# Reading a minibinder's interface with ribosomal protein bL17

The starting design is a 79-residue minibinder that lays three strands and nearby loops against a mostly helical face of bL17, a protein of the bacterial large ribosomal subunit.

Target sequence: MRHRCRVPKLGKPADQRKALLRSLATELIRHGRIKTTKTRAKAVRSEVEKMITLAKSGTLAARRQVLGYLYLSGSPDRKEHMLKKKQLVHALFEQAPDRYADRQGGYTRILPTVPRRGDNAEMAIIELV

Starting design: DEADRRAVARALRAARRVIRERGLRNTRVTVRKDPDRVTAYISLWPPGAGPDEAQPTKRIRVIVRRDGSVTVSPYPRPQ

A model of the two together, with the target as the first chain:
């Protein structure tokens, strides 16, 4: 995108969207629920349910795939970021086969909330079942 | 919330007791809090291995309910 013709942007809008979705999916898995726009909640749902399906399979390949996807925002140290991410992935992989044993999909729910003040954006809570 | 932290602490203590009483080594514990219970998942690996290298050799589920009752069972995986 070239709104600022003086300085080219280093990242593409699609890369920014992917990074946002990875961060939101990580926060949903970490906290069990997040509040975001309705559009973002729907996009995050698809990604998180893929991650839970991988966790239910329990393979080392699935674990590596989830570990490579998730991103903890606000981690300045790469060693700390990887350690926290490994802890999160371990919890997901040990809990999901028990937590979602009787489900084949439908691991999240989206609940609409009041519009955001200022811009009237449609907001929702997405949470893990 | 302090009630949630206390419930998690009770589940962790129950898991540590199981680990100690059964002499389990090379373990990791993760917990899941639900409104009516906290579940601790104990996973075991061979010496020198962990989640990045191998599957756990054994899993144990410890459920601590609101009434204080504790259920200890193998994590139900058909293998």
């Amino acid at each position: 995108m070239r709104h600022r013709c003086r300085v080219p942007k280093l990242g593409k809008p699609a890369d920014q969207r992917k990074a946002l979705l990875r961060s939101l999916a990580t926060e949903l898995i970490r906290h069990g629920r997040i509040k975001t726009t309705k559009t973002r909640a729907k996009a995050v749902r698809s990604e998180v349910e893929k991650m839970i399906t991988l966790a239910k399979s329990g393979t080392l390949a699935a674990r590596r795939q989830v570990l490579g996807y998730l991103y903890l925002s606000g981690s300045p140290d790469r060693k700390e970021h990887m350690l926290k991410k490994k802890q999160l992935v371990h919890a997901l992989f040990e809990q999901a086969p028990d937590r979602y044993a009787d489900r084949q999909g439908g691991y999240t729910r989206i609940l609409p909330t009041v519009p955001r003040r200022g811009d009237n954006a449609e907001m929702a809570i997405i949470e893990l079942v | 919330d302090e009630a949630d932290r206390r419930a998690v602490a009770r589940a962790l203590r129950a898991a540590r007791r199981v680990i100690r009483e059964r002499g389990l080594r090379n373990t990791r514990v993760t917990v899941r809090k639900d409104p009516d219970r906290v579940t601790a998942y104990i996973s075991l690996w061979p010496p020198g291995a962990g989640p990045d290298e191998a599957q756990p050799t054994k899993r144990i589920r410890v459920i601590v309910r609101r009434d204080g009752s504790v259920t200890v069972s193998p994590y139900p995986r058909p293998q």

The binder's first strand meets target His90, Ala91, Gln95 and Arg99, while its second and third reach the acidic target residues Glu94 and Asp98. Its loops add contacts that include target Gly58, Lys86 and Pro97.

Every structure and binding outcome here is computed, not measured. Each variant mutates the binder and is compared with the parent sequence, the best design up to that point.

## Leucine in place of Val31, Tyr41 and Arg61, phenylalanine in place of Tyr75

What happens when the binding face becomes more hydrophobic?

Result: The variant scores far below the parent sequence, with no reliable placement on the target. The new side chains cannot make Arg61's salt bridge to target Asp98, Tyr41's hydrogen bond to that residue, or Tyr75's hydrogen bonds to the target backbone. These losses probably matter, though no single mutation can be blamed.

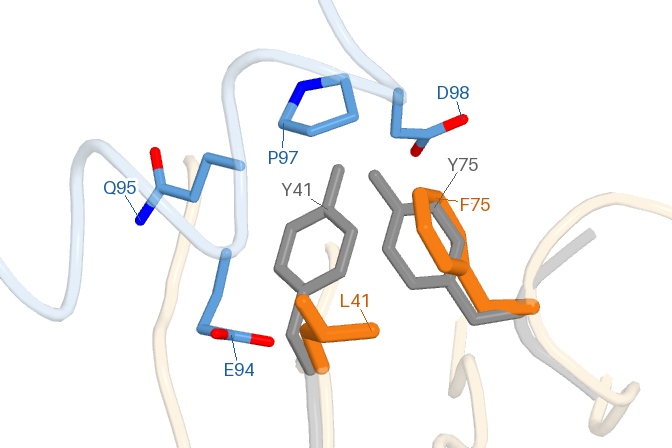
Phenylalanine in place of Tyr75 and leucine in place of Tyr41 are overlaid on the parent pose, with old side chains gray, new ones orange, and target Glu94, Gln95, Pro97 and Asp98 blue. These views use one predicted model apiece and draw its polar contacts as dashes; the text counts only contacts that most of the models share.

## Histidine in place of Thr30

How does a ring fare on the first strand?

Result: It is predicted to be very harmful. Thr30 rests against target Ala91 and hydrogen-bonds to target Gln95. With histidine, no dependable complex emerges, perhaps because the ring is too large for that space.

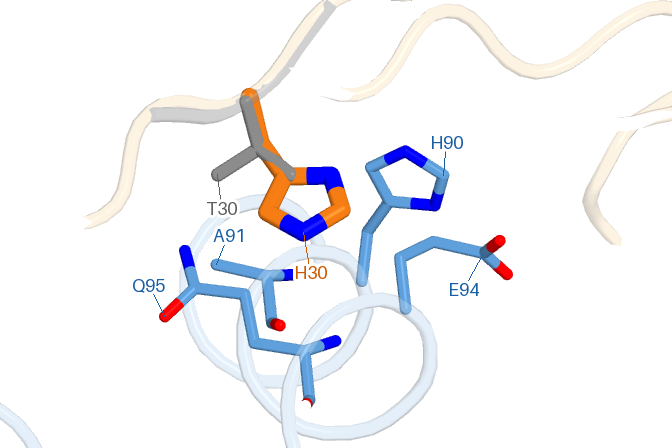
Histidine in place of Thr30 is overlaid on the parent pose near target His90, Ala91, Glu94 and Gln95.

## Glutamate in place of Arg59

What does reversing this third-strand charge do?

Result: The modelled interaction gets much weaker, and the pose becomes uncertain. Arg59 forms a salt bridge with target Glu94, so glutamate likely turns attraction into repulsion.

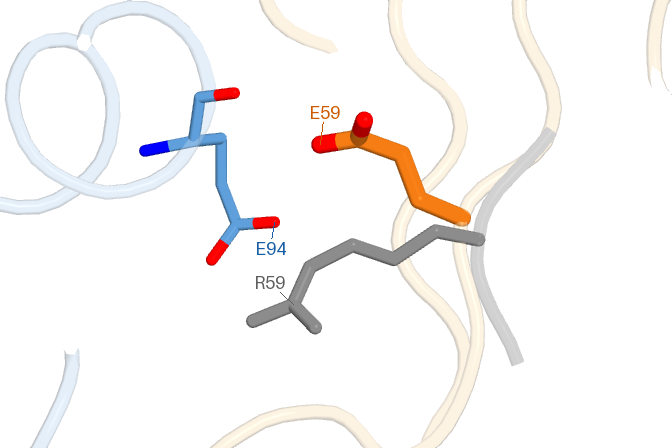
Glutamate in place of Arg59 appears on the parent pose beside target Glu94.

## Histidine in place of Arg61

Can histidine serve farther along the same strand?

Result: This variant is predicted to bind far worse and has no convincing placement. Arg61 lies against target Asp98 in a salt bridge. Histidine is shorter and mostly uncharged at neutral pH, so it probably cannot sustain that pairing.

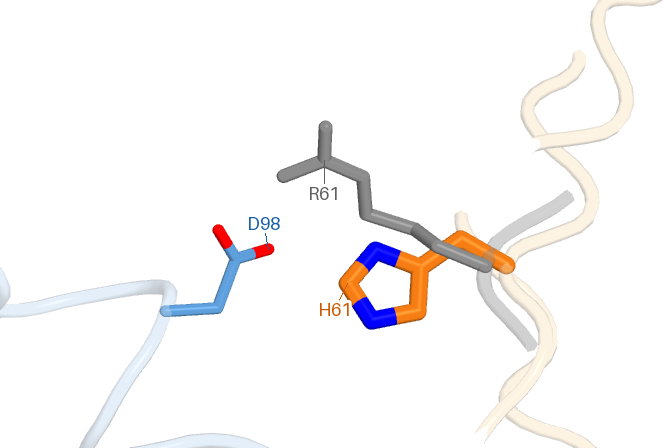
Histidine in place of Arg61 is drawn on the parent pose with target Asp98.

## Glutamine in place of Ser43

What about a longer polar side chain on the second strand?

Result: The mutation is predicted to weaken binding greatly, leaving the pose unresolved. Ser43 hydrogen-bonds to target Glu94. Glutamine can also donate hydrogen bonds, so its extra bulk is the likelier problem.

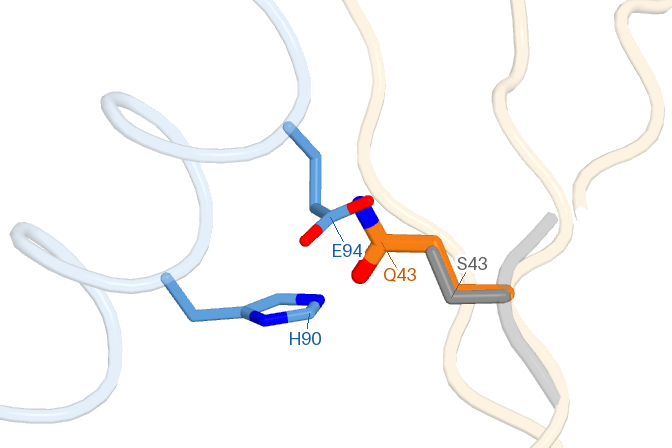
Glutamine in place of Ser43 is overlaid on the parent pose near target His90 and Glu94.

## Glutamine in place of Trp45

How does this loop respond to trading an aromatic ring for an amide?

Result: The variant scores far below the parent sequence. Trp45 leans against target His90, and without it no trustworthy pose appears. Glutamine presumably offers too little flat surface to the histidine ring.

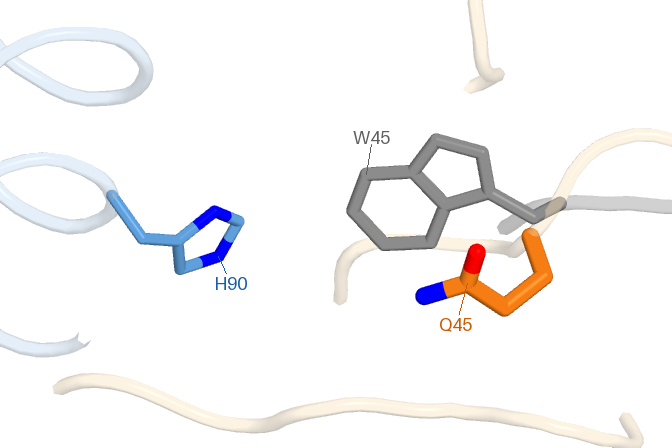
Glutamine in place of Trp45 appears on the parent pose with target His90.

## Valine in place of Glu53

What follows when an acidic loop residue turns hydrophobic?

Result: The mutation is predicted to be very harmful, and the binder's position becomes uncertain. Glu53 only grazes target Leu60, so the contacts do not explain the drop.

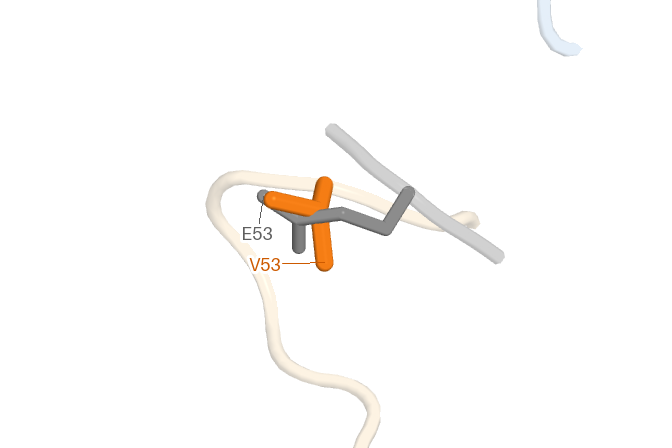
Valine in place of Glu53 is overlaid on the parent pose, with no target residue near enough to draw.

## Histidine in place of Tyr41

Can one polar ring stand in for another on the second strand?

Result: Here the modelled interaction gets far weaker, with no reliable pose. Tyr41 covers target Gln95 and Asp98 and hydrogen-bonds to the latter. The smaller histidine may lack the reach to do both jobs.

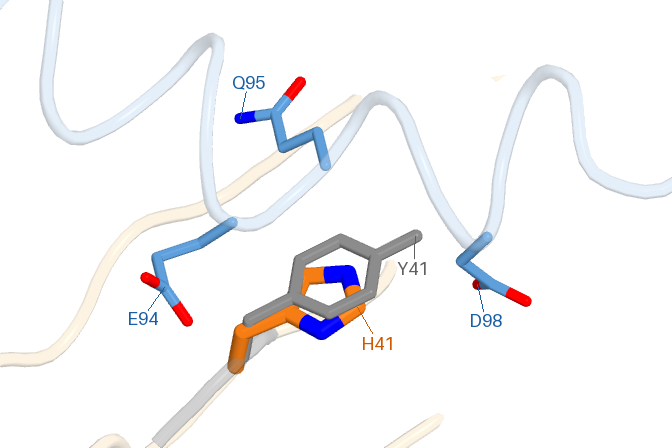
Histidine in place of Tyr41 is drawn on the parent pose with target Glu94, Gln95 and Asp98.

## Alanine in place of Ser43

What happens if this serine loses its hydroxyl?

Result: The variant is predicted to bind better and becomes the parent sequence. The hydrogen bond to target Glu94 disappears, and alanine only brushes that residue and target His90. Binder Arg61 also loses its close packing against target Asp98.

Those losses do not explain a gain. One possibility is that the hydroxyl costs more to strip of water than its hydrogen bond repays. Together with the glutamine result, this suggests a tight spot suited to a small side chain.

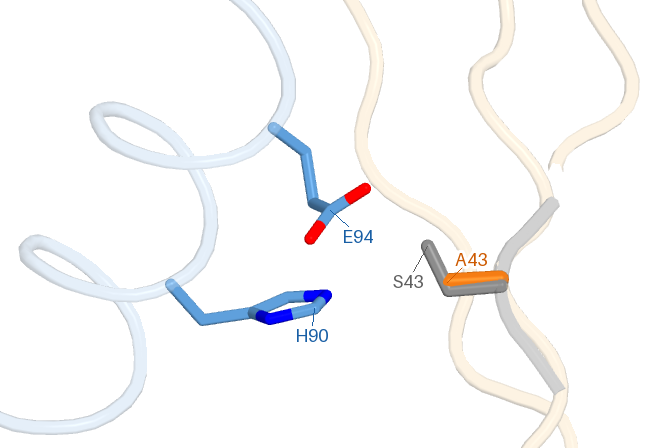
Alanine in place of Ser43 is shown beside target His90 and Glu94.

## Aspartate in place of Ala43, histidine in place of Asp52, serine in place of Arg77, glutamate in place of Gln79

How does redistributing charge across a strand and the loops play out?

Result: The combination is predicted to weaken binding sharply and gives no dependable pose. Aspartate at 43 would bring negative charge near target Glu94, while histidine at 52 removes the acid paired with target Lys86. Either could contribute. Binder Arg77 and Gln79 only skim target Pro97 and Ser57, respectively.

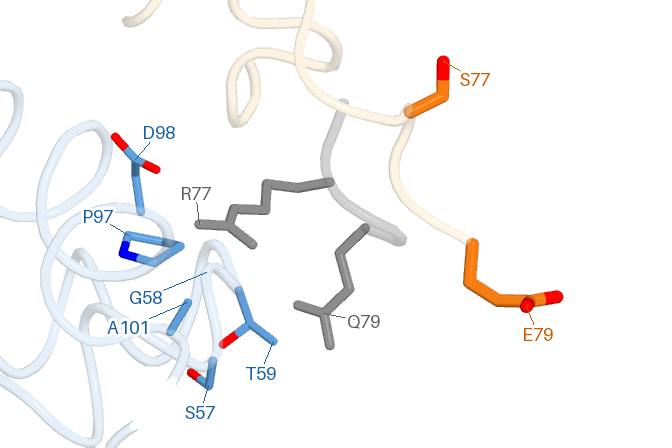
Serine in place of Arg77 and glutamate in place of Gln79 appear on the parent pose with target Ser57, Gly58, Thr59, Pro97, Asp98 and Ala101.

## Leucine in place of Arg32 and Gln55, valine in place of Leu44, proline in place of Arg66

What do nonpolar replacements at these strand and loop positions bring?

Result: The modelled interaction gets stronger, and all four mutations enter the parent sequence. On the first strand, Arg32 sits close to the similarly charged target Arg99, whereas leucine nestles against target Gln95 and Arg99 without that repulsion. In the loop, Leu55 trades glutamine's hydrogen bond to the backbone of target Gly58 for hydrophobic contact with target Leu60. Binder Pro76 also settles against target Pro97.

Positions 44 and 66 make no lasting target contact. The new leucines are therefore plausible contributors, but neither is tested alone.

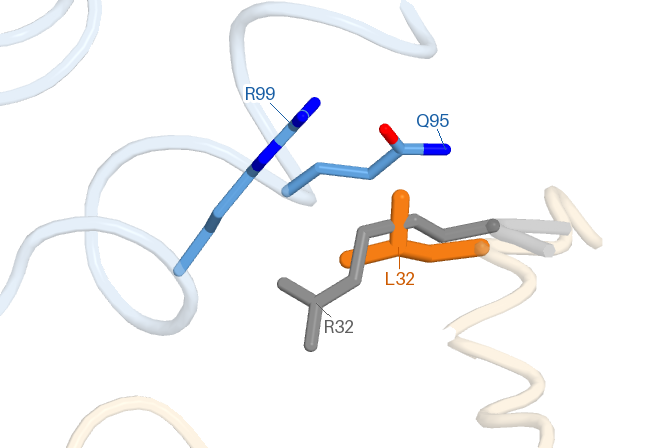
Leucine in place of Arg32 is shown with target Gln95 and Arg99.

## Serine in place of Arg28

How does a short polar residue compare with arginine on the first strand?

Result: It scores below the parent sequence. Serine keeps contact with target His90 and adds a hydrogen bond to it, while binder Pro51 and Pro78 gain contact with target His90 and Gly58, respectively. However, binder Leu32, Tyr75 and Pro76 lose their respective packing against target Gln95, Glu94 and Pro97. The interface seems to shift, giving up more than it gains.

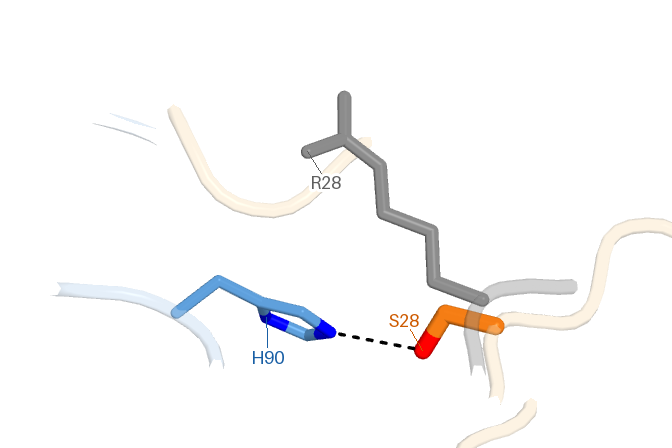
Serine in place of Arg28 is shown beside target His90.

## Arginine in place of Lys33, aspartate in place of Glu53, proline in place of Leu55, leucine in place of Val64

What comes of three conservative swaps and a loop proline?

Result: The variant is predicted to bind worse. Proline loses Leu55's contact with target Leu60, the likeliest cause, although it is not isolated. Binder position 53 still only grazes that leucine, and strand positions 33 and 64 have no consistent target partner.

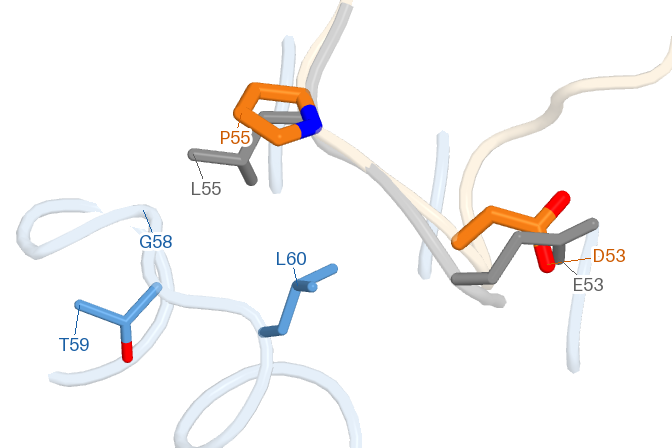
Proline in place of Leu55 and aspartate in place of Glu53 are shown with target Gly58, Thr59 and Leu60.

## Tryptophan in place of Asp52, leucine in place of Ala54, glutamine in place of Arg59, valine in place of Tyr75

How do hydrophobic loop residues fare alongside a neutral position 59?

Result: Together they are predicted to be very harmful, and the complex is left unresolved. The mutations remove Asp52's salt bridges with target Arg63 and Lys86, along with Arg59's salt bridge and Tyr75's hydrogen bond to target Glu94. Enlarging Ala54, which lightly touches target Leu60, apparently does not compensate.

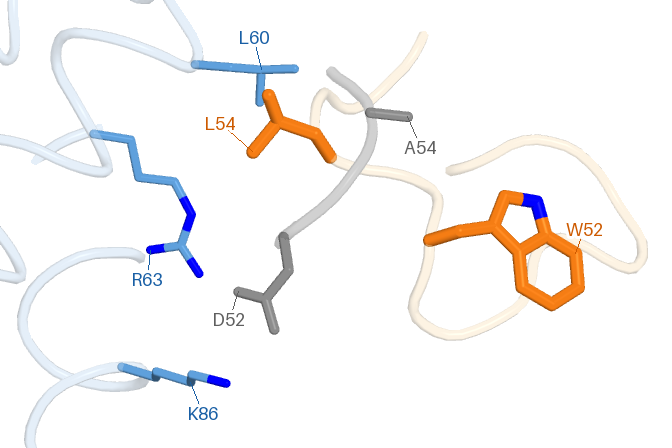
Tryptophan in place of Asp52 and leucine in place of Ala54 are overlaid on the parent pose near target Leu60, Arg63 and Lys86.

## Glutamate in place of Arg28, valine in place of Thr30, serine in place of Ala43, lysine in place of Asp52

What if two charges flip, one hydroxyl goes and another returns?

Result: This variant scores far below the parent sequence and cannot be placed with confidence. Lysine at 52 would face target Arg63 and Lys86, probably repelling both. Valine lacks Thr30's hydroxyl for bonding to target Gln95, serine undoes an earlier predicted gain, and glutamate replaces a partner of target His90. Their separate effects are unknown.

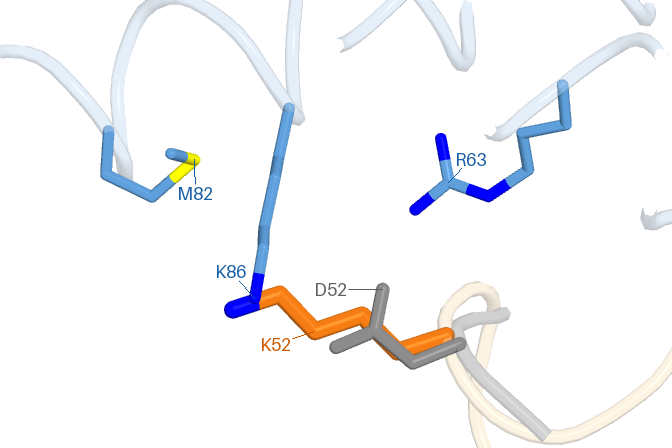
Lysine in place of Asp52 appears on the parent pose with target Arg63, Met82 and Lys86.

## Aspartate in place of Arg28, serine in place of Val31, tyrosine in place of Leu32, isoleucine in place of Leu55

What is the effect of a more polar first strand and a reshaped loop side chain?

Result: The modelled interaction gets much weaker, although the mutated positions stay engaged. Binder Asp28 and Tyr32 hydrogen-bond to target His90 and Arg99, respectively. Ser31 keeps the backbone hydrogen bond to target Gln95, and Ile55 still meets target Leu60.

However, position 32 no longer rests against target Gln95, binder Pro76 loses its packing with target Pro97, and binder Tyr75 trades target Glu94 for a hydrogen bond to the backbone of target Asp98. Lost packing may outweigh the new bonds, though the contacts only partly explain so large a drop.

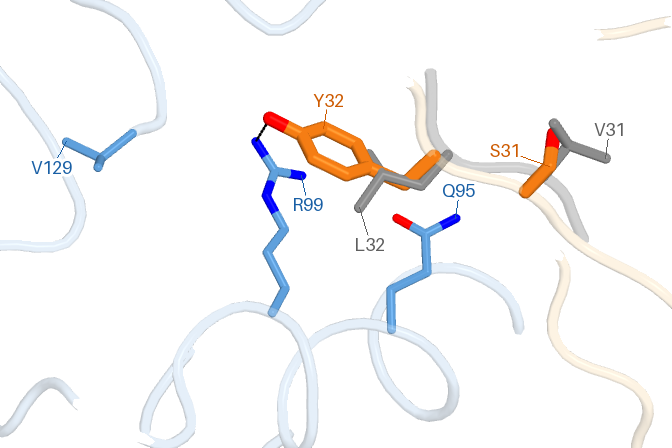
Tyrosine in place of Leu32 and serine in place of Val31 are shown with target Gln95, Arg99 and Val129.

## What does bL17 want from a binder?

The best design carries alanine in place of Ser43, leucine in place of Arg32 and Gln55, valine in place of Leu44 and proline in place of Arg66. It scores far above the starting design, and its interface is predicted with confidence.

Final design: DEADRRAVARALRAARRVIRERGLRNTRVTVLKDPDRVTAYIAVWPPGAGPDEALPTKRIRVIVRPDGSVTVSPYPRPQ

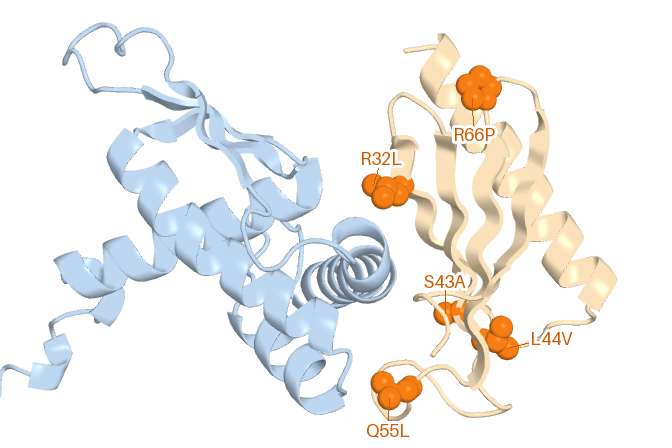
The whole final complex shows the target in pale blue and the binder in pale orange, with side chains that differ from the start as orange spheres.

The predictions favor matched charges: binder arginines at 59 and 61 for target Glu94 and Asp98, and aspartate at 52 for target Arg63 and Lys86, though position 52 is only changed in combination. They favor keeping binder Thr30 and Tyr41, which combine close packing with hydrogen bonds, and Arg28 and Trp45 against target His90. Binder Tyr75 adds a hydrogen bond to target Glu94, and among the residues tried at binder position 43, alanine does best.

With less certainty, they favor leucine at binder position 32, beside target Gln95 and Arg99, and at 55, beside target Leu60. They disfavor bulk at binder positions 30 and 43, valine in place of Glu53, like charges facing each other, and new hydrogen bonds that come at the expense of packing elsewhere.